# Changing a nanobody against curli assembly protein CsgC

The target, CsgC from Sphingomonadales: MILPSCLAALLLPFASSTVPAMSDLPDALTLEVRQQGDTLEIQLIGDSPRTQQVSYLLEVTGQSSSRHRGKTTLAAHARTVLSTVRTTPGKSWCVRLLAEEEGREPYEILEGSCDAEG

The starting nanobody, numbered sequentially along its chain: QVQLVESGGGLVQAGGSLRLSCAASGRTDGIVRSGWFRQAPGKERDIVAAISASGRYTYYADSVKGRFTISRDNAKNTVYLQMNSLKPEDTAVYYCNALIFTGKTGSFRISWGQGTQVTVSS

Predicted complex (target, then binder):
Amino acid sequence: MILPSCLAALLLPFASSTVPAMSDLPDALTLEVRQQGDTLEIQLIGDSPRTQQVSYLLEVTGQSSSRHRGKTTLAAHARTVLSTVRTTPGKSWCVRLLAEEEGREPYEILEGSCDAEG
Amino acid sequence: QVQLVESGGGLVQAGGSLRLSCAASGRTDGIVRSGWFRQAPGKERDIVAAISASGRYTYYADSVKGRFTISRDNAKNTVYLQMNSLKPEDTAVYYCNALIFTGKTGSFRISWGQGTQVTVSS
């Protein structure tokens, strides 16, 4: 059986850091994080039901740290990979997305071990 | 600018409870995360708990898990720290902070409150 382009449906990720009960609208910016061996791959995904500008700051911390910022227009109904980051995770890693969409309050998405950051 | 004001600190005996409040005012629409930190005399400021503006993510330091609960009331722009089963080692000045994201510049700022004293006697 061939699934969509990722394993998200198989993984039931709704255990599920993005529980919809806290928001009336799904986030137009989301993260897909995959670890294979010593490589951590982070994809920032834009997927919006409407054409809109979005702004973001993606911070990836692992064996080294990087920040990736952008401001771009998402086309309606067109899933877009906005950024791909590959790094070495080290002993622990954290991915933080700070995001703003038109007409919504900004939001934060965390993946990994972000528990000690203030 | 965002201003944060803590309240609810005081003197309490070991085993007791306190609830701290952090009221935010000003330009609060950019807050994406709030946290509680504490600093005992001669020690560094340490994180206690944090909560995202959506309520989706929470964090607790190991020393307070099961005893402290962070929560928020978005209508009041207020973040709470419920502290139960208090111990003398919880004695510290408690500070709240807020992380504010500005999408126009893709940058963030951290704003801090002035702190509230919590003293737990044995």

All structures and outcomes here were predicted by computation rather than measured.

## Design 1: D29S and V32L

Swapping in D29S and V32L left a far weaker predicted binder. In CDR1, Asp29 had only grazed the target, while Val32 had rested against target Pro106 and Tyr107. The variant could not be placed reliably. The longer leucine may have fitted poorly, but the two changes were not separated.

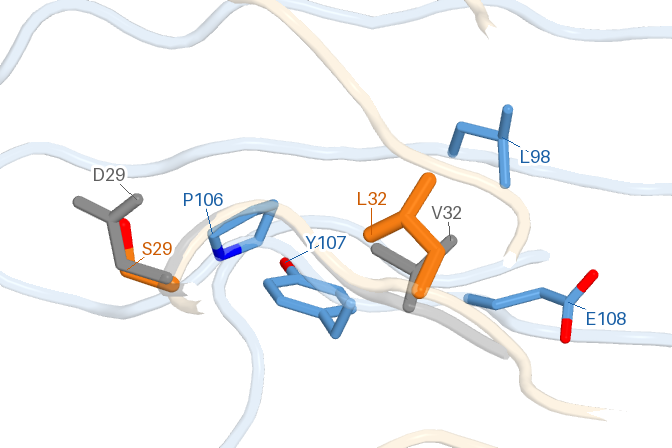
V32L and D29S on the incumbent's pose near target Pro106 and Tyr107, with old side chains gray, new ones orange and target residues blue. Only one of the repeated predictions is pictured each time, with dashes for its possible hydrogen bonds; only those that persist from model to model count as bonds in the text.

## Design 2: G103R

With G103R, predicted binding suffered greatly. The backbone of Gly103, in CDR3, had hydrogen-bonded to target Ser55 and Glu100, and no dependable pose emerged with arginine. Glycine allows close approaches and tight turns, which a long side chain may have prevented.

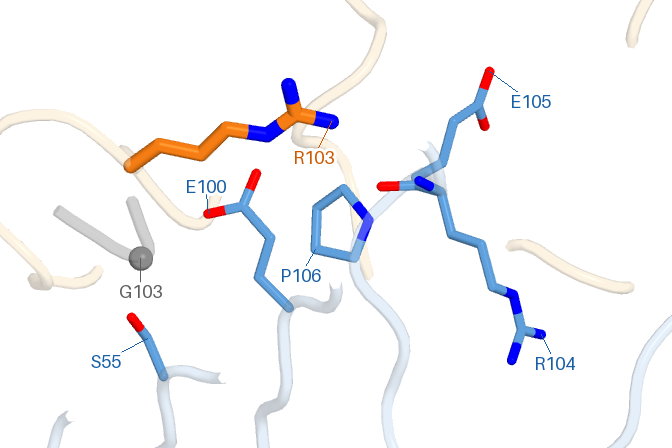
G103R on the incumbent's pose near target Ser55 and Glu100.

## Design 3: V32L, L99H and F108W

Introducing V32L, L99H and F108W sharply decreased the predicted affinity. Besides Val32, this altered two CDR3 residues: Leu99 had lain against target Leu98, and Phe108 against target Leu57, Arg67 and Leu98. Added polarity or bulk could have spoiled this largely hydrophobic patch, but the pose was too uncertain to tell.

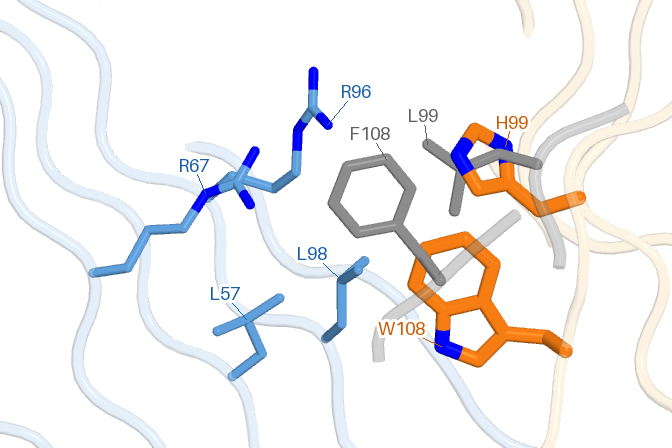
F108W and L99H on the incumbent's pose near target Leu57, Arg67 and Leu98.

## Design 4: D29S, G30I and G106F

The variant with D29S, G30I and G106F was predicted to bind more favorably than the incumbent. Gly106, in CDR3, had offered only a backbone hydrogen bond to target Arg69. Phe106 spread across target Ser55, Tyr56, Leu57, Leu98, Ala99 and Glu100, with a backbone hydrogen bond to the last. Ser29 and Ile30 contributed little direct contact. The ring covering these strands may have helped, but none of the three changes was tested alone.

The pose also shifted. Binder Tyr57 gained a hydrogen bond to target Asp27 and binder Tyr59 reached target Leu110, while binder Leu99 and Phe101 gave up some packing. All three changes were carried forward.

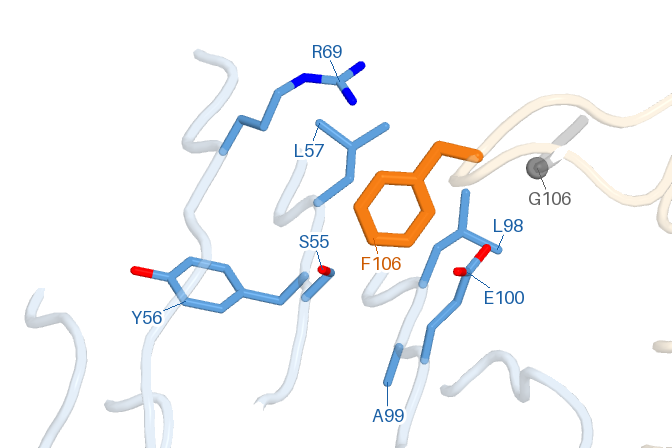
G106F near target Ser55, Tyr56, Leu57 and Glu100, with the old binder laid onto the new pose.

## Design 5: R33K, Y57Q and F101W

Swapping in R33K, Y57Q and F101W gave a much weaker predicted binder, with no trustworthy pose. Arg33 in CDR1 had formed a salt bridge with target Glu108, Tyr57 in CDR2 had met target Asp27 and Ile109, and Phe101 in CDR3 had leaned on target Glu100 and Pro106. Lysine kept the charge but changed its geometry, glutamine removed a ring, and tryptophan enlarged one. Any could have mattered.

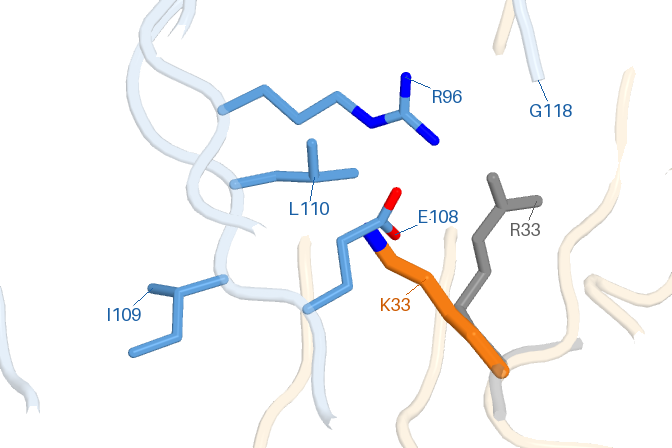
R33K on the incumbent's pose near target Arg96 and Glu108.

## Design 6: R33Y, Y57F and N97G

With R33Y, Y57F and N97G, modelled binding fell steeply and the pose became uncertain. Tyr33 lacked the charge to pair with target Glu108, and Phe57 lacked the hydroxyl to bond with target Asp27. Asn97 had made no lasting contact, although glycine there might have loosened the base of CDR3.

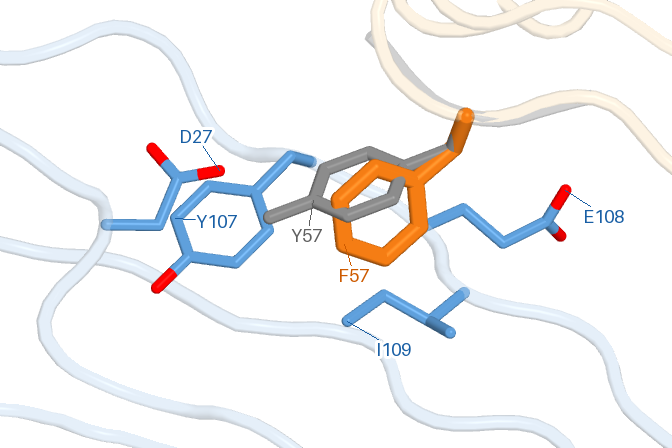
Y57F on the incumbent's pose near target Asp27 and Ile109.

## Design 7: A53K and S107D

Introducing A53K and S107D increased the predicted affinity. Position 53, in CDR2, only brushed target Glu105 before and after, and position 107, in CDR3, made no stable contact as either residue. The contacts did not explain the gain. Both changes joined the incumbent.

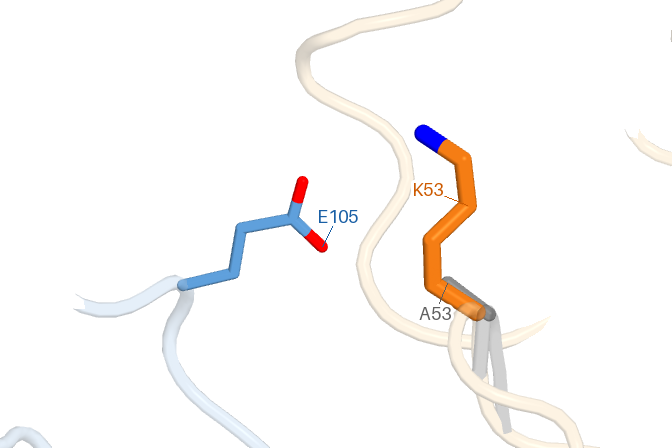
A53K beside target Glu105.

## Design 8: Y59P and F108Y

The variant with Y59P and F108Y was predicted to bind far less favorably and had no reliable pose. Tyr59, in CDR2, had covered target Leu110 and Cys114 and hydrogen-bonded to the backbone of target Gly112 and Cys114. Proline removed that side chain and could also have distorted the binder's strand. Phe108, which had touched target Leu98 and Pro106, gained only a hydroxyl.

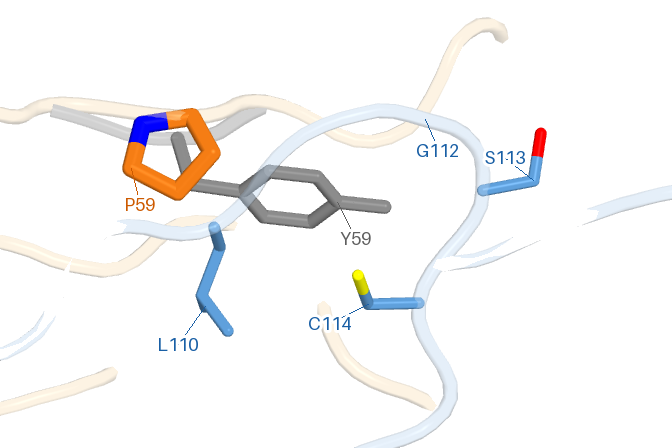
Y59P on the incumbent's pose near target Leu110, Gly112 and Cys114.

## Design 9: K104R, D107T and I110T

Swapping in K104R, D107T and I110T left a far weaker predicted binder that could not be docked with confidence. Of these CDR3 residues, only Ile110 had made substantial contact, against target Gly118. Threonine made that position smaller and more polar, but its effect could not be separated from the others.

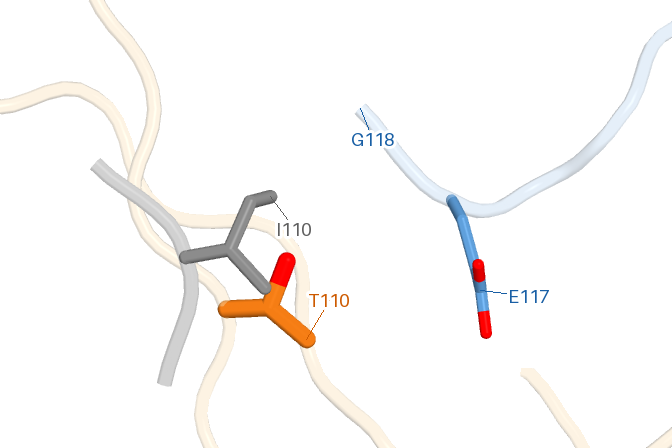
I110T near target Glu117 and Gly118.

## Design 10: G103R and T105E

With G103R and T105E, predicted binding suffered heavily. Gly103 had no regular contact in this incumbent, and Arg103 gained a salt bridge to target Glu100. However, Thr105 in CDR3 had hydrogen-bonded to that glutamate, whereas Glu105, perhaps repelled by it, only skimmed target Arg69. The pose shifted, separating binder Tyr57 from target Asp27 and binder Tyr59 from target Leu110. New salt bridges, including binder Asp107 with target Arg67, apparently could not compensate.

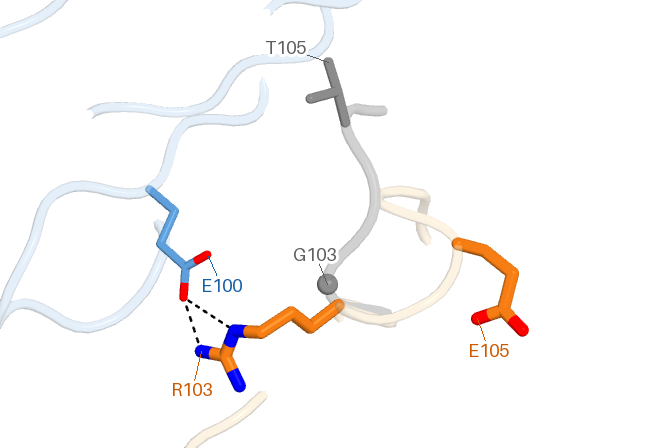
T105E and G103R near target Glu100, with the old binder laid onto the new pose.

## Design 11: R56H

Introducing R56H decreased the predicted affinity. Arg56, in CDR2, had formed a salt bridge with target Asp27, while the shorter, mostly neutral histidine held no contact. That bridge seemed to outweigh any repulsion from nearby target Arg104.

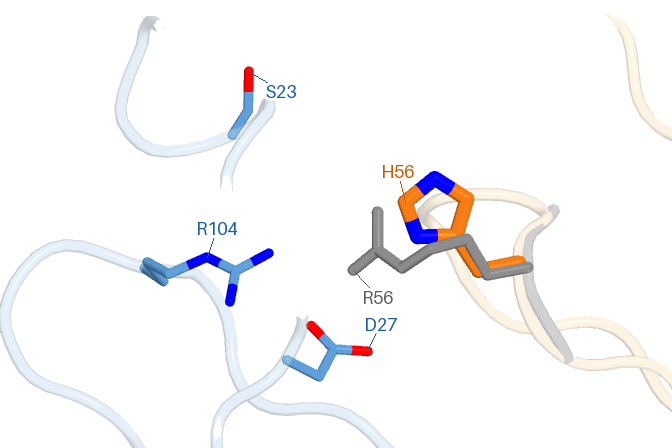
R56H near target Asp27 and Arg104.

## Design 12: K53S

The K53S variant was computed to bind about as favorably as the incumbent. Serine, like lysine, made only glancing contact with target Glu105, suggesting that a positive charge was unnecessary here. Lys53 stayed.

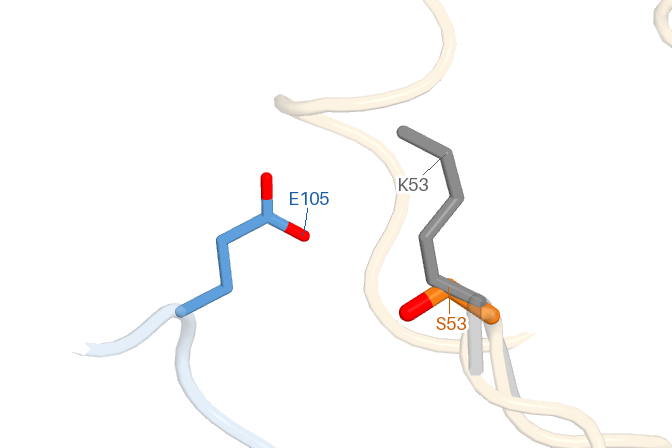
K53S beside target Glu105.

## Design 13: R56N, T105R and I110V

Swapping in R56N, T105R and I110V produced a much weaker predicted binder. Asn56 lost the salt bridge to target Asp27, as histidine had. Arg105 hardly reached target Glu100 despite its complementary charge, forfeiting threonine's hydrogen bond. Val110 lost the packing against target Gly118. The decline may have reflected all three losses.

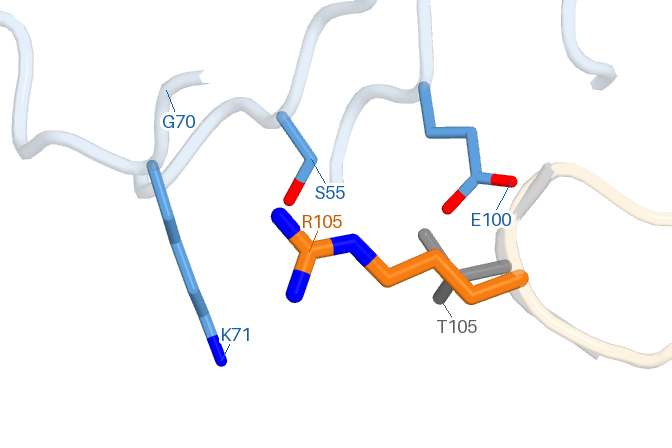
T105R near target Ser55, Lys71 and Glu100.

## Design 14: F108Y

With F108Y alone, predicted binding improved. The ring stayed against target Leu98 and Pro106, and the tyrosine added packing and a hydrogen bond to target Glu100. This spot, hydrophobic with a carboxylate at its edge, appeared to suit a ring tipped with a hydroxyl. Elsewhere, binder Arg33 gained packing against target Glu108, and binder Phe106 lost contact with target Leu98.

Tyr108 was carried forward. The result also implicated Y59P in the decline of design 8.

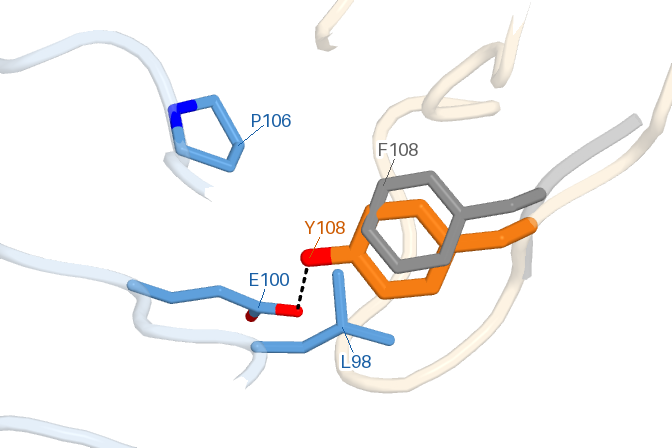
F108Y among target Leu98, Glu100 and Pro106.

## Design 15: L99H

Introducing L99H greatly decreased the predicted affinity. Leu99 had only lightly touched target Arg96, Leu98 and Glu108, and histidine made no lasting contact. The pose shifted: binder Arg33 gained a salt bridge with target Asp115, but binder Tyr57 left target Asp27. Leucine may have mattered more for positioning its neighbors than for its own contacts.

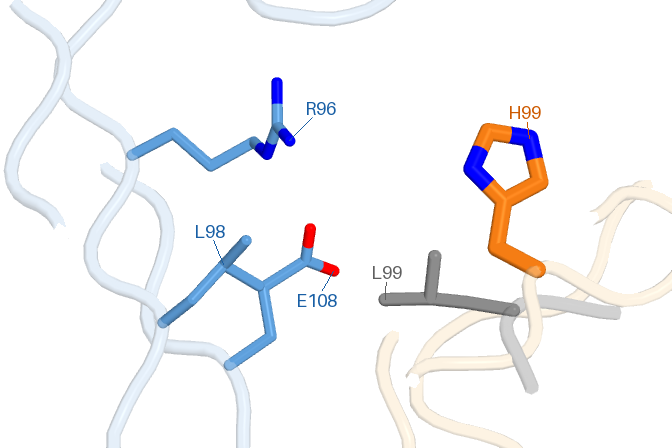
L99H near target Arg96, Leu98 and Glu108.

## Design 16: V32L and S34T

The variant with V32L and S34T was predicted to bind less favorably than the incumbent. Leu32 kept valine's contact with target Pro106 but lost target Tyr107, and position 34 stayed clear of the target. Binder Tyr108 also lost target Pro106, although binder Lys53 gained a salt bridge to target Glu105. Every design containing V32L had declined, suggesting that compact valine fitted better, though the change was never isolated.

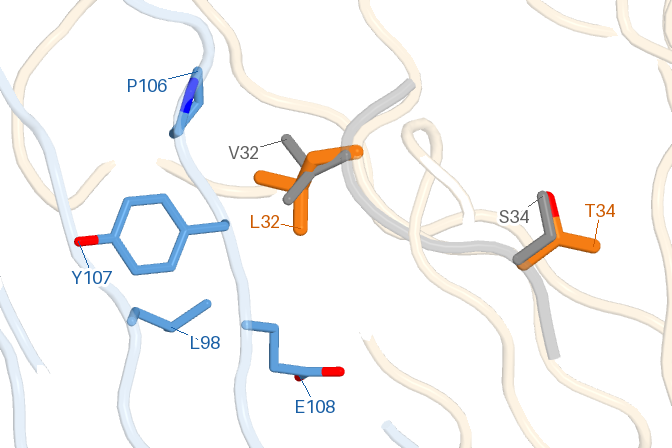
V32L and S34T near target Pro106 and Tyr107.

## Design 17: K53S

Swapping K53S into the incumbent, now carrying Tyr108, left an about equally good predicted binder. Serine hydrogen-bonded to target Glu105, which lysine had only grazed, but this brought no clear benefit. Lys53 was retained.

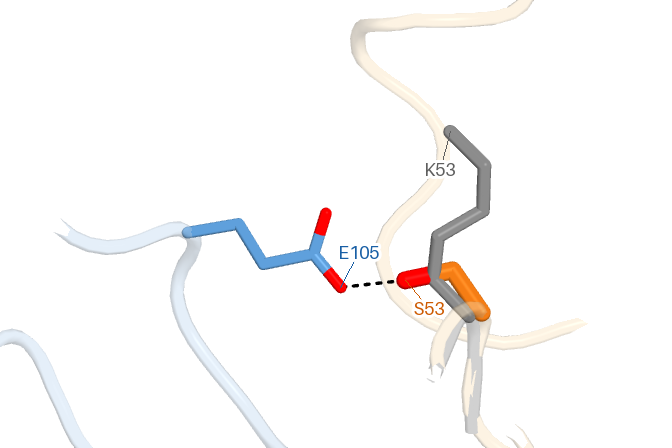
K53S next to target Glu105.

## The best design

Design 14 was the best overall, carrying D29S, G30I, A53K, G106F, S107D and F108Y. It was predicted to bind far better than the starting nanobody, with a confidently modelled interface.

Its sequence: QVQLVESGGGLVQAGGSLRLSCAASGRTSIIVRSGWFRQAPGKERDIVAAISKSGRYTYYADSVKGRFTISRDNAKNTVYLQMNSLKPEDTAVYYCNALIFTGKTFDYRISWGQGTQVTVSS

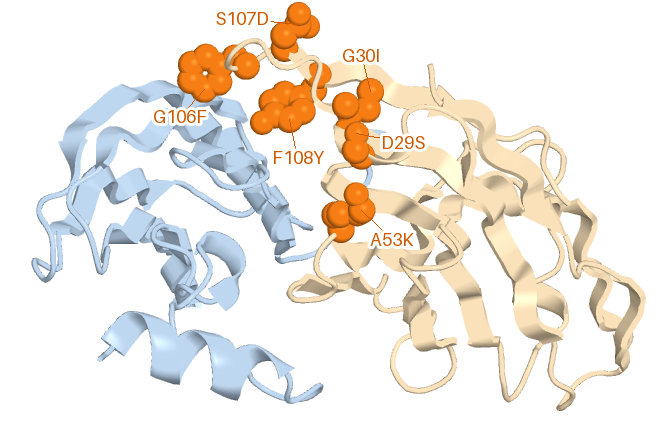
The final complex, with the target pale blue, the binder pale orange and side chains that differ from the start as orange spheres.

## What this target wants from a binder

The predictions favored aromatic CDR3 side chains over the target's strands: binder Phe106 across target Ser55, Tyr56, Leu57 and Arg69, and binder Phe101 and Tyr108 around target Glu100 and Pro106. Target Glu100 took hydrogen bonds from binder Thr105, Tyr108 and the Phe106 backbone. Small, well-placed donors seemed to suit it better than added arginines.

Around this center, the favored designs paired binder Arg33 with target Glu108 and binder Arg56 with target Asp27. They kept tyrosines, which both pack and hydrogen-bond, at binder position 57 for target Asp27 and Ile109, and at 59 for the target stretch from Leu110 to Cys114. They also kept aliphatic Val32, Leu99 and Ile110, while binder position 53 accepted lysine or serine.

The clearest changes to avoid in the binder were arginine at 103, histidine at 56 or 99, and probably proline at 59. Leucine at 32 and either charge at 105 were also disfavored, though only in combinations. Overall, the predictions favored preserving the pose held by both CDR2 and CDR3 over gaining an extra salt bridge.